Client: Which surface of the target does the binder cover?

Consultant: A mostly helical face of a HEPN domain-containing protein from an unclassified Caballeronia, where arginines lie among aromatic and aliphatic side chains. All structures and binding outcomes here come from computation, not measurement.

Client: These are the sequences.

Target: MSSTAQEWVECAAALMRHATTEPQYRTVCSRAYYGAFHAANEFHRRLPAPGTVGRASGRHDQLIQQLCNPMIRPNDAKHALSKAIGLDLITLRNARVRADYHPSENVNHDVAEQSTQLAAKVIRKTT

Starting minibinder: DDDDDDDDEKRERAEELWEERRDEVMDAIEEELYEELYDKLGLPKTEKMSAKLEEEIGDKLLDELVEVREKIRKEVFEEKKEFIEKVLA

Computed backbone of the complex, before any changes:
């Protein structure tokens, strides 16, 4: 089993333990999302069928849309799990977008810490 | 006399098209620049990344990671500017 996504999320957690400045917190948010995205993508590839894409464009929007709209039986445990992972990715991506594109918006210690914790939850859900 | 709608509509459409591409552009730039940094520092890109990173973490590594992020942001901004200009041309 590849652990590459898990190691990326663990790297984000390691950075968080050492981070003390806002630019460092922004870096943590970006790295946490990166690892969680790849774990979620690997989970989605293992599903019996891809979720529906709708009008999503680009890899990130497509994956999130597909996870939120799984094409598997509603009573399959992976159906609810896929949706939960998709919602987690939305939260993580919003933090990354704030960190990367909105330099005037504050990204503090708590935002970065929550991102690493949520990314770890995505790792647990995808394995 | 609502003829200014065409110019505003063009700019709004260009911004919408950019938003659809922003994550892909960011991903491409980010992958390249982080890969270059990890190569520069001799850090692994594989399953032992977190242990090696913890051995190497210090003020200098954190500063370099921040610098890579700033470069990513600047390159994404330049790509957006070029994209908008092409759509409006």
């Amino acid at each position: 089993m590849s652990s590459t996504a898990q190691e990326w999320v663990e790297c984000a957690a390691a950075l968080m333990r050492h981070a003390t400045t806002e630019p460092q917190y922004r870096t943590v948010c970006s790295r946490a999302y990166y690892g969680a995205f790849h774990a979620a993508n690997e989970f989605h590839r293992r599903l019996p069928a891809p979720g529906t894409v709708g009008r999503a464009s680009g890899r990130h929007d497509q994956l999130i849309q597909q996870l939120c709209n799984p094409m598997i039986r509603p009573n399959d445990a992976k159906h609810a799990l896929s949706k939960a992972i998709g919602l987690d990715l939305i939260t993580l991506r919003n933090a990354r977008v704030r960190a990367d594109y909105h330099p005037s918006e504050n990204v503090n210690h708590d935002v970065a810490e929550q991102s690493t914790q949520l990314a770890a939850k995505v790792i647990r859900k995808t394995t | 006399d609502d003829d200014d709608d065409d110019d505003d509509e063009k700019r709004e459409r260009a911004e919408e098209l950019w938003e659809e591409r922003r994550d892909e552009v960011m991903d491409a730039i980010e992958e390249e620049l982080y890969e270059e940094l990890y190569d520069k520092l001799g850090l692994p890109k594989t399953e032992k990344m977190s242990a090696k990173l913890e051995e190497e973490i210090g003020d200098k590594l954190l500063d370099e990671l921040v610098e890579v992020r700033e470069k990513i942001r600047k390159e994404v901004f330049e790509e957006k500017k070029e994209f908008i200009e092409k759509v409006l041309a």

Each variant mutates the parent sequence, meaning the best binder so far, and is compared with it. What about tyrosine in place of Arg22 and glutamate in place of Lys45?

Consultant: The predicted effect is negative. In helix 1, Arg22 rests against the target's Tyr101, while loop residue Lys45 has no lasting contact. The variant's placement is uncertain, leaving the cause open.

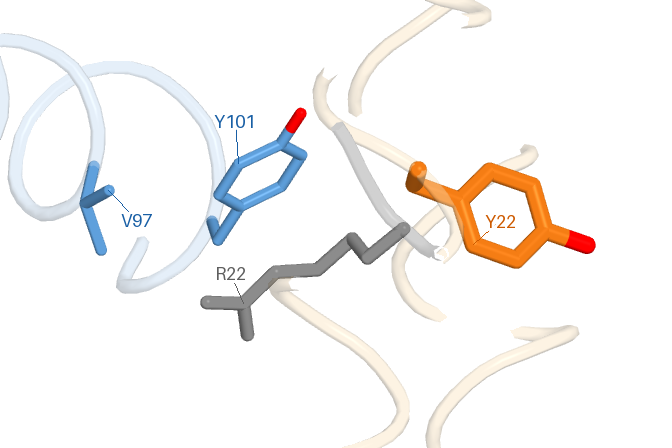
Tyrosine in place of Arg22 near the target's Val97 and Tyr101, with the old side chain gray, the new one orange and target residues blue. In every panel, a dashed line is a polar contact in that particular model; only those that persist from model to model count as bonds in the text.

Client: Glutamate in place of Asp23, valine in place of Glu30 and histidine in place of Tyr34?

Consultant: Predicted affinity decreases, and no reliable pose emerges. Asp23 pairs with the target's Arg93 and Arg96, Glu30 with Arg96, and Tyr34 lies against its Arg31. Valine cannot form a salt bridge, though any of these mutations could be responsible.

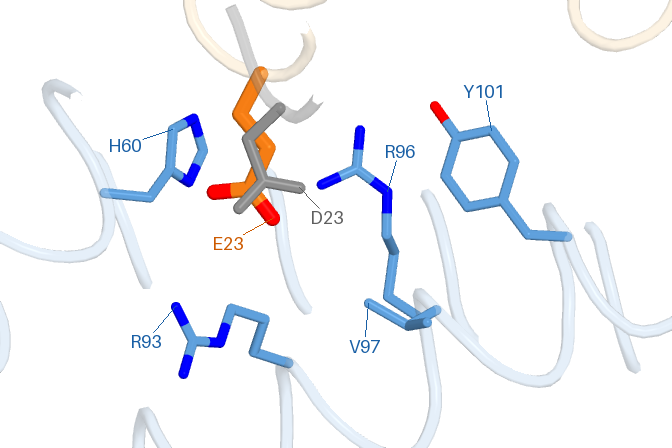
Glutamate in place of Asp23, with the target's His60, Arg93 and Arg96.

Client: Alanine in place of Asp27 and tryptophan in place of Leu62?

Consultant: This variant is predicted to bind more weakly, with no dependable pose. Alanine cannot keep Asp27's salt bridge to the target's Arg59 or hydrogen bond to its His60. Tryptophan may also crowd the target's Leu15, His18 and Gln24, where Leu62 of helix 3 fits.

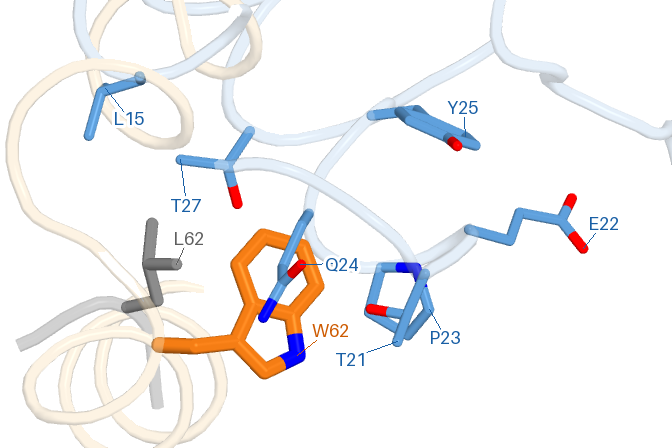
Tryptophan in place of Leu62, overlaid on the parent's pose, near the target's Leu15 and Gln24.

Client: Phenylalanine in place of Glu31, alone?

Consultant: That is predicted to diminish binding. The pose is uncertain, but losing Glu31's salt bridge to the target's Arg59 is a plausible cause.

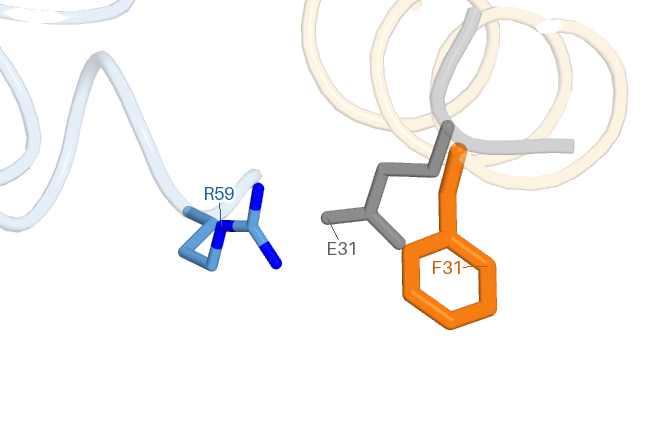
Phenylalanine in place of Glu31, beside the target's Arg59.

Client: Asparagine in place of Asp23, histidine in place of Glu24 and tyrosine in place of Glu47?

Consultant: It is predicted to bind worse and cannot be placed reliably. Asparagine lacks the charge that pairs with the target's Arg93 and Arg96, which may matter. Glu24 touches the target's Gly58, and Glu47 has no consistent partner.

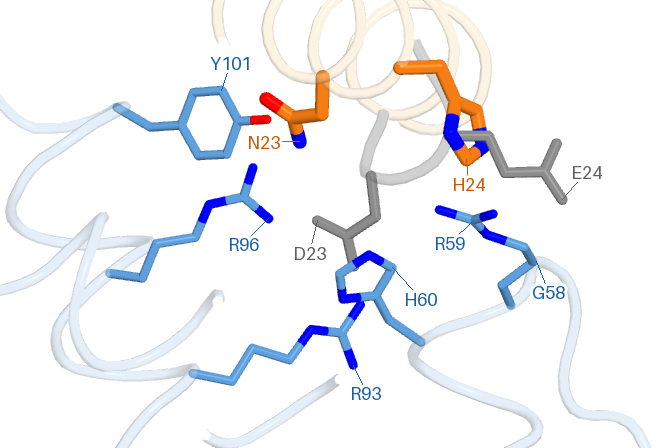
Asparagine in place of Asp23 and histidine in place of Glu24, overlaid on the parent's pose, near the target's Gly58, Arg93 and Arg96.

Client: Tyrosine in place of Glu24, threonine in place of Ser50 and valine in place of Ile57?

Consultant: Predicted affinity falls, and the pose is doubtful. Beyond Glu24's contact with the target's Gly58, Ser50 only grazes the target and Ile57 has no steady partner, so contacts explain little.

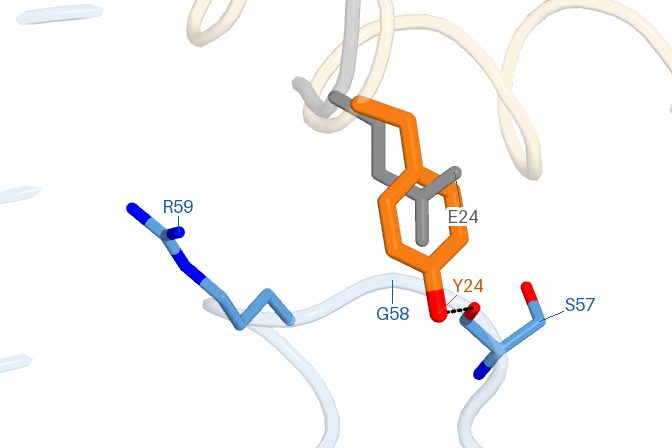
Tyrosine in place of Glu24, by the target's Ser57, Gly58 and Arg59.

Client: Alanine in place of Arg22 and aspartate in place of Tyr34?

Consultant: The pair is predicted to boost binding and enters the parent sequence. The binder shifts. Ala22 still touches the target's Tyr101 and adds a backbone hydrogen bond to it. Asp34 meets the target's Trp8 and forms a salt bridge with Arg31, which tyrosine merely leaned on. Glu30 also leaves the target's Arg96 for Arg31. Better charge matching may help, but neither mutation is isolated.

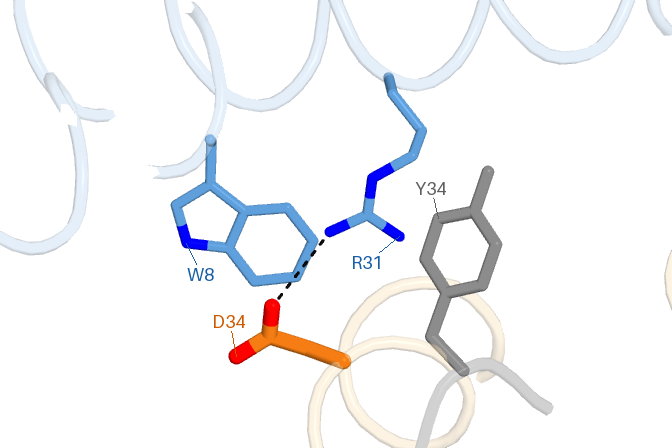
Aspartate in place of Tyr34, with the old binder overlaid on the new pose, near the target's Trp8 and Arg31.

Client: Leucine in place of Ala51 and methionine in place of Lys80?

Consultant: Here the predicted effect is negative. Position 51, in helix 2, has no stable target contact either way. Methionine loses Lys80's faint touch on the target's His102, and Glu30 stops packing against its Arg31.

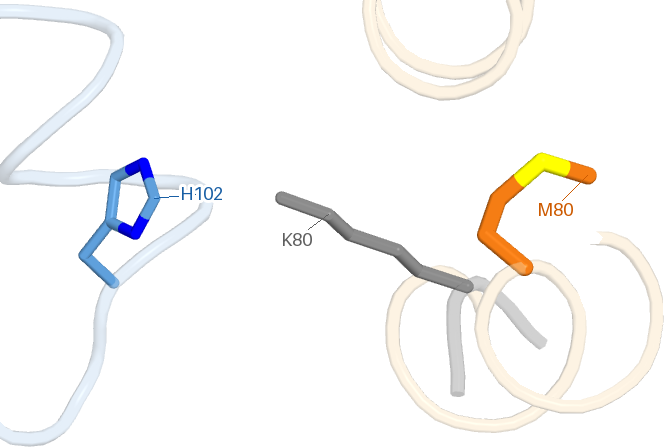
Methionine in place of Lys80, near the target's His102.

Client: Alanine in place of Glu47 with leucine in place of Ala51?

Consultant: This is predicted to bind much more weakly, without a trustworthy pose. Neither original residue holds the target steadily, so contacts offer no explanation.

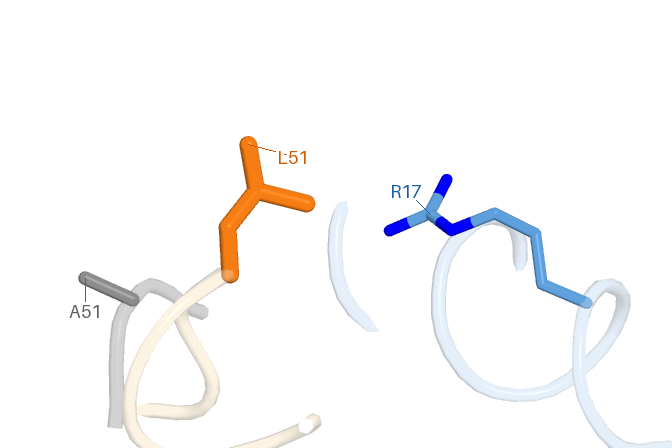
Leucine in place of Ala51, with the target's Arg17.

Client: Tryptophan in place of Met26?

Consultant: Predicted affinity decreases. Methionine touches the target's Tyr101, and tryptophan also reaches Arg96 and Asp100. But the binder's Glu20, Ala22 and Asp27 lose packing against the target's Gly58, Tyr101 and Tyr34, respectively. In this parent sequence, the ring may cost its neighbours more than it gains.

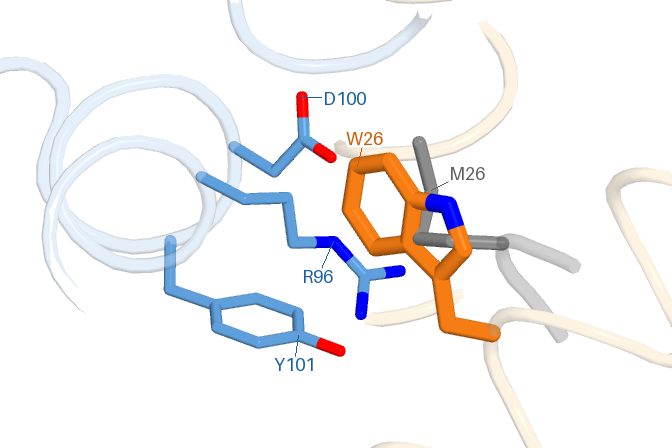
Tryptophan in place of Met26, with the target's Arg96, Asp100 and Tyr101.

Client: Aspartate in place of Glu20, lysine in place of Glu30 and serine in place of Glu31?

Consultant: The predicted effect is strongly negative, with the placement unresolved. Glu20 hydrogen-bonds to the target's Ser57 and Gly58, Glu31 to its Tyr34, and Glu30 pairs with its Arg31. Shorter side chains may fall short, and lysine could repel that arginine.

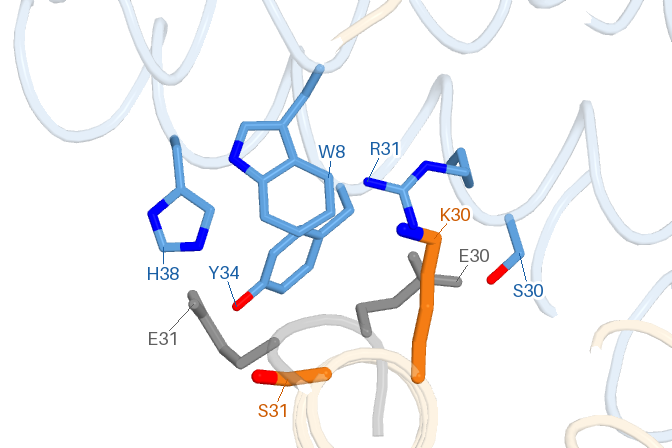
Lysine in place of Glu30 and serine in place of Glu31, overlaid on the parent's pose, near the target's Arg31 and Tyr34.

Client: Aspartate in place of Thr46, in the loop?

Consultant: It is predicted to bind more tightly and joins the parent sequence. Neither residue contacts the target steadily, so the effect seems indirect. The binder's Trp18 and Phe77 gain contact with the target's Tyr101, while Met49 and Ser50 give up hydrogen bonds to its Glu7.

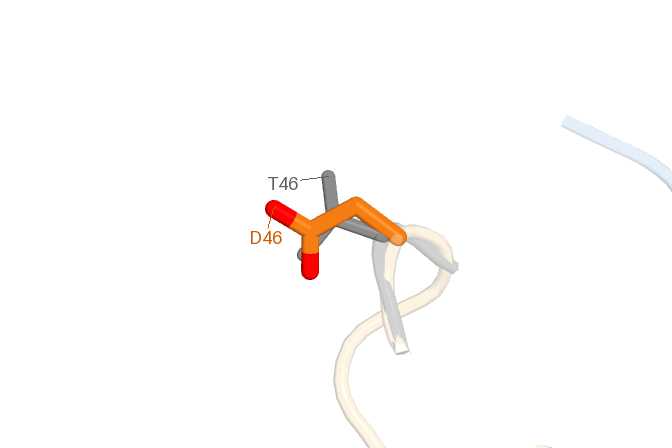
Aspartate in place of Thr46, with no target residue close enough to draw.

Client: Leucine in place of Ala51, by itself?

Consultant: It is predicted to diminish binding greatly. Position 51 still has no steady partner, yet Trp18 loses the target's Tyr101, Asp27 its salt bridge to Arg96, and Glu30 its packing on Arg31. The extra bulk may disturb how the binder sits.

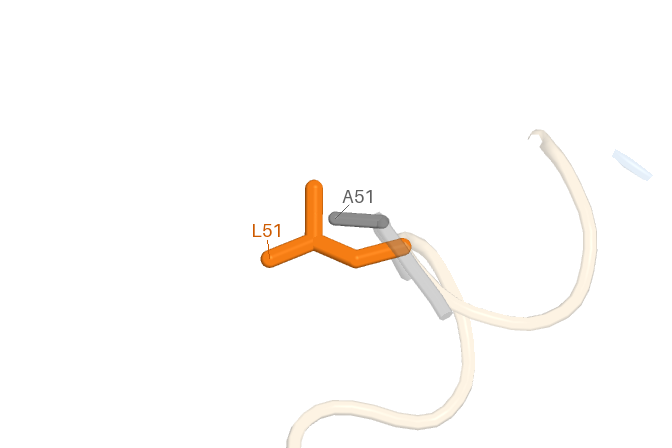
Leucine in place of Ala51, with no target residue within drawing range.

Client: And alanine in place of Glu47, by itself?

Consultant: Predicted affinity drops sharply. Glu47 only brushes the target's Glu7, and alanine makes no steady contact. Arg73 gains the target's Arg26 and Ala99, but Trp18, Glu30 and Glu31 lose packing on its Tyr101, Arg31 and Trp8, respectively. Perhaps this loop helps position the helices.

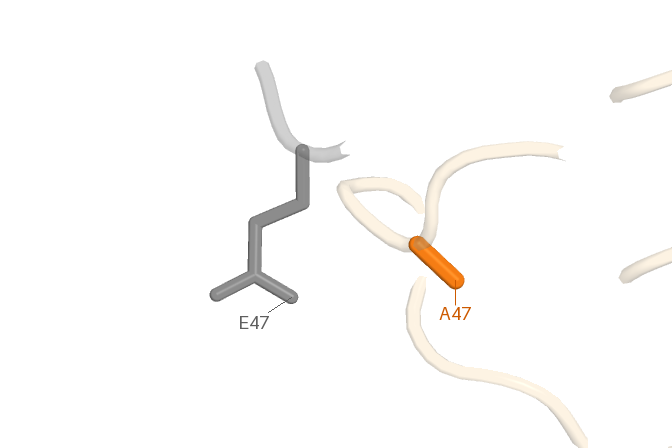
Alanine in place of Glu47, with the old binder overlaid on the new pose and no target residue nearby.

Client: Glutamine in place of Glu30, alanine in place of Ser50 and aspartate in place of Arg69?

Consultant: The variant is predicted to bind worse. Gln30 keeps its packing but loses bonds to the target's Ser30 and Arg31. Ala50 still touches the target's Glu10, without serine's hydrogen bond. In helix 3, Asp69 trades arginine's bonds to the target's Ser30 and Asp100 for bonds to Thr27 and Arg31.

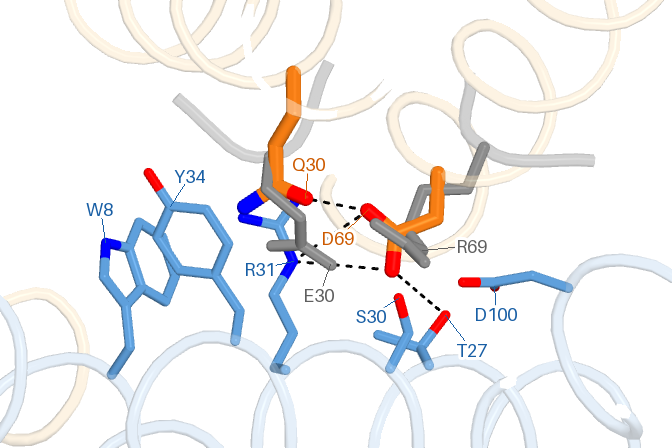
Glutamine in place of Glu30 and aspartate in place of Arg69, near the target's Ser30, Arg31 and Asp100.

Client: Only aspartate in place of Arg69?

Consultant: That is predicted to bind far worse. Asp69 makes the same trade, and although Arg73 picks up the target's Asp100, Trp18 and Asp23 lose contacts with its Tyr101. The new salt bridge apparently cannot replace arginine's reach. Its companion mutations seem to have softened the loss, perhaps because Gln30 removes a competing acid near the target's Arg31.

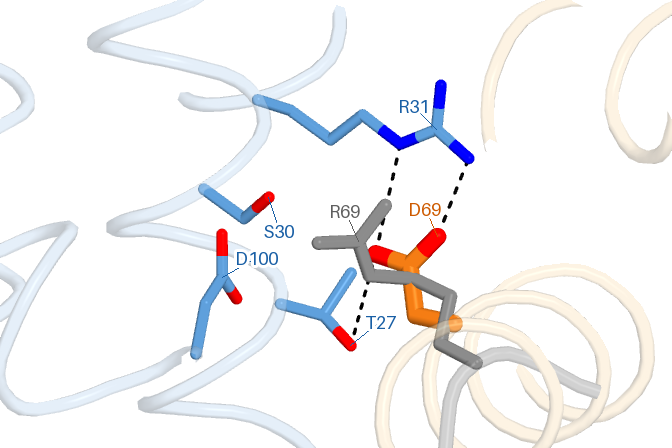
Aspartate in place of Arg69, with the target's Thr27, Ser30, Arg31 and Asp100.

Client: Tryptophan in place of Met26, alanine in place of Ser50 and glycine in place of Asp59?

Consultant: Predicted affinity increases, and these are kept. Trp26 again extends from the target's Tyr101 to Arg96 and Asp100, Ala50 touches its Glu10 without a hydrogen bond, and position 59 has no steady partner. Lys48, Met49 and Leu53 gain contacts with the target's Glu7, Cys11 and His18, respectively, while Ala22 and Asp27 lose some. Tryptophan alone lowered predicted affinity in an earlier parent, so context appears to matter, and no single mutation earns the credit.

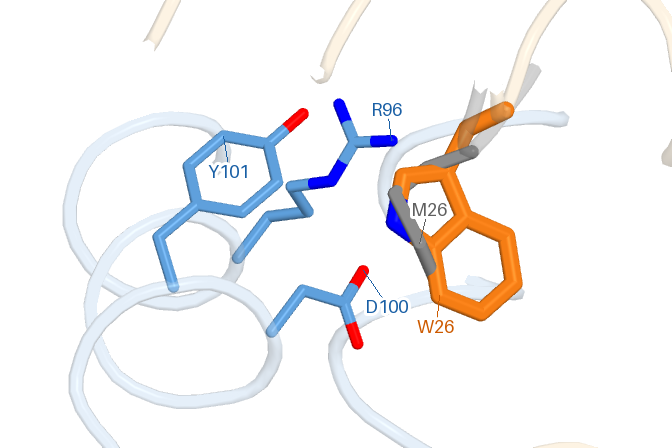
Tryptophan in place of Met26, against the target's Arg96, Asp100 and Tyr101.

Client: Which design is best overall?

Consultant: That variant, carrying Ala22, Trp26, Asp34, Asp46, Ala50 and Gly59. It is predicted to bind far better than the start, with a confidently modelled interface.

Its sequence: DDDDDDDDEKRERAEELWEERADEVWDAIEEELDEELYDKLGLPKDEKMAAKLEEEIGGKLLDELVEVREKIRKEVFEEKKEFIEKVLA

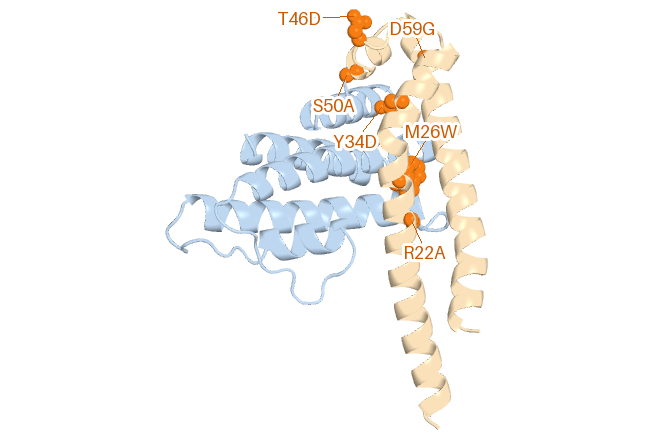
The final complex, with the target pale blue, the binder pale orange and side chains that differ from the start as orange spheres.

Client: What does this target want from a binder?

Consultant: The predictions favor acids along helix 1: Asp23 for the target's Arg93 and Arg96, Asp27 for its Arg59 and His60, and Asp34 for its Arg31. The binder's Trp18, small Ala22 and, in this combination, Trp26 surround the target's Tyr101. Aliphatic Leu53, Leu62, Leu65 and Val66 cover the stretch from the target's Ala14 to Thr27, while Arg69 hydrogen-bonds to its Ser30 and Arg73 pairs with its Asp100.

Away from steady contact, the predictions favor aspartate at binder position 46, glutamate at 47 and alanine at 51. They argue against aspartate at 69, leucine at 51, alanine at 47 and, less conclusively, stripping helix 1 of the acids that face the target.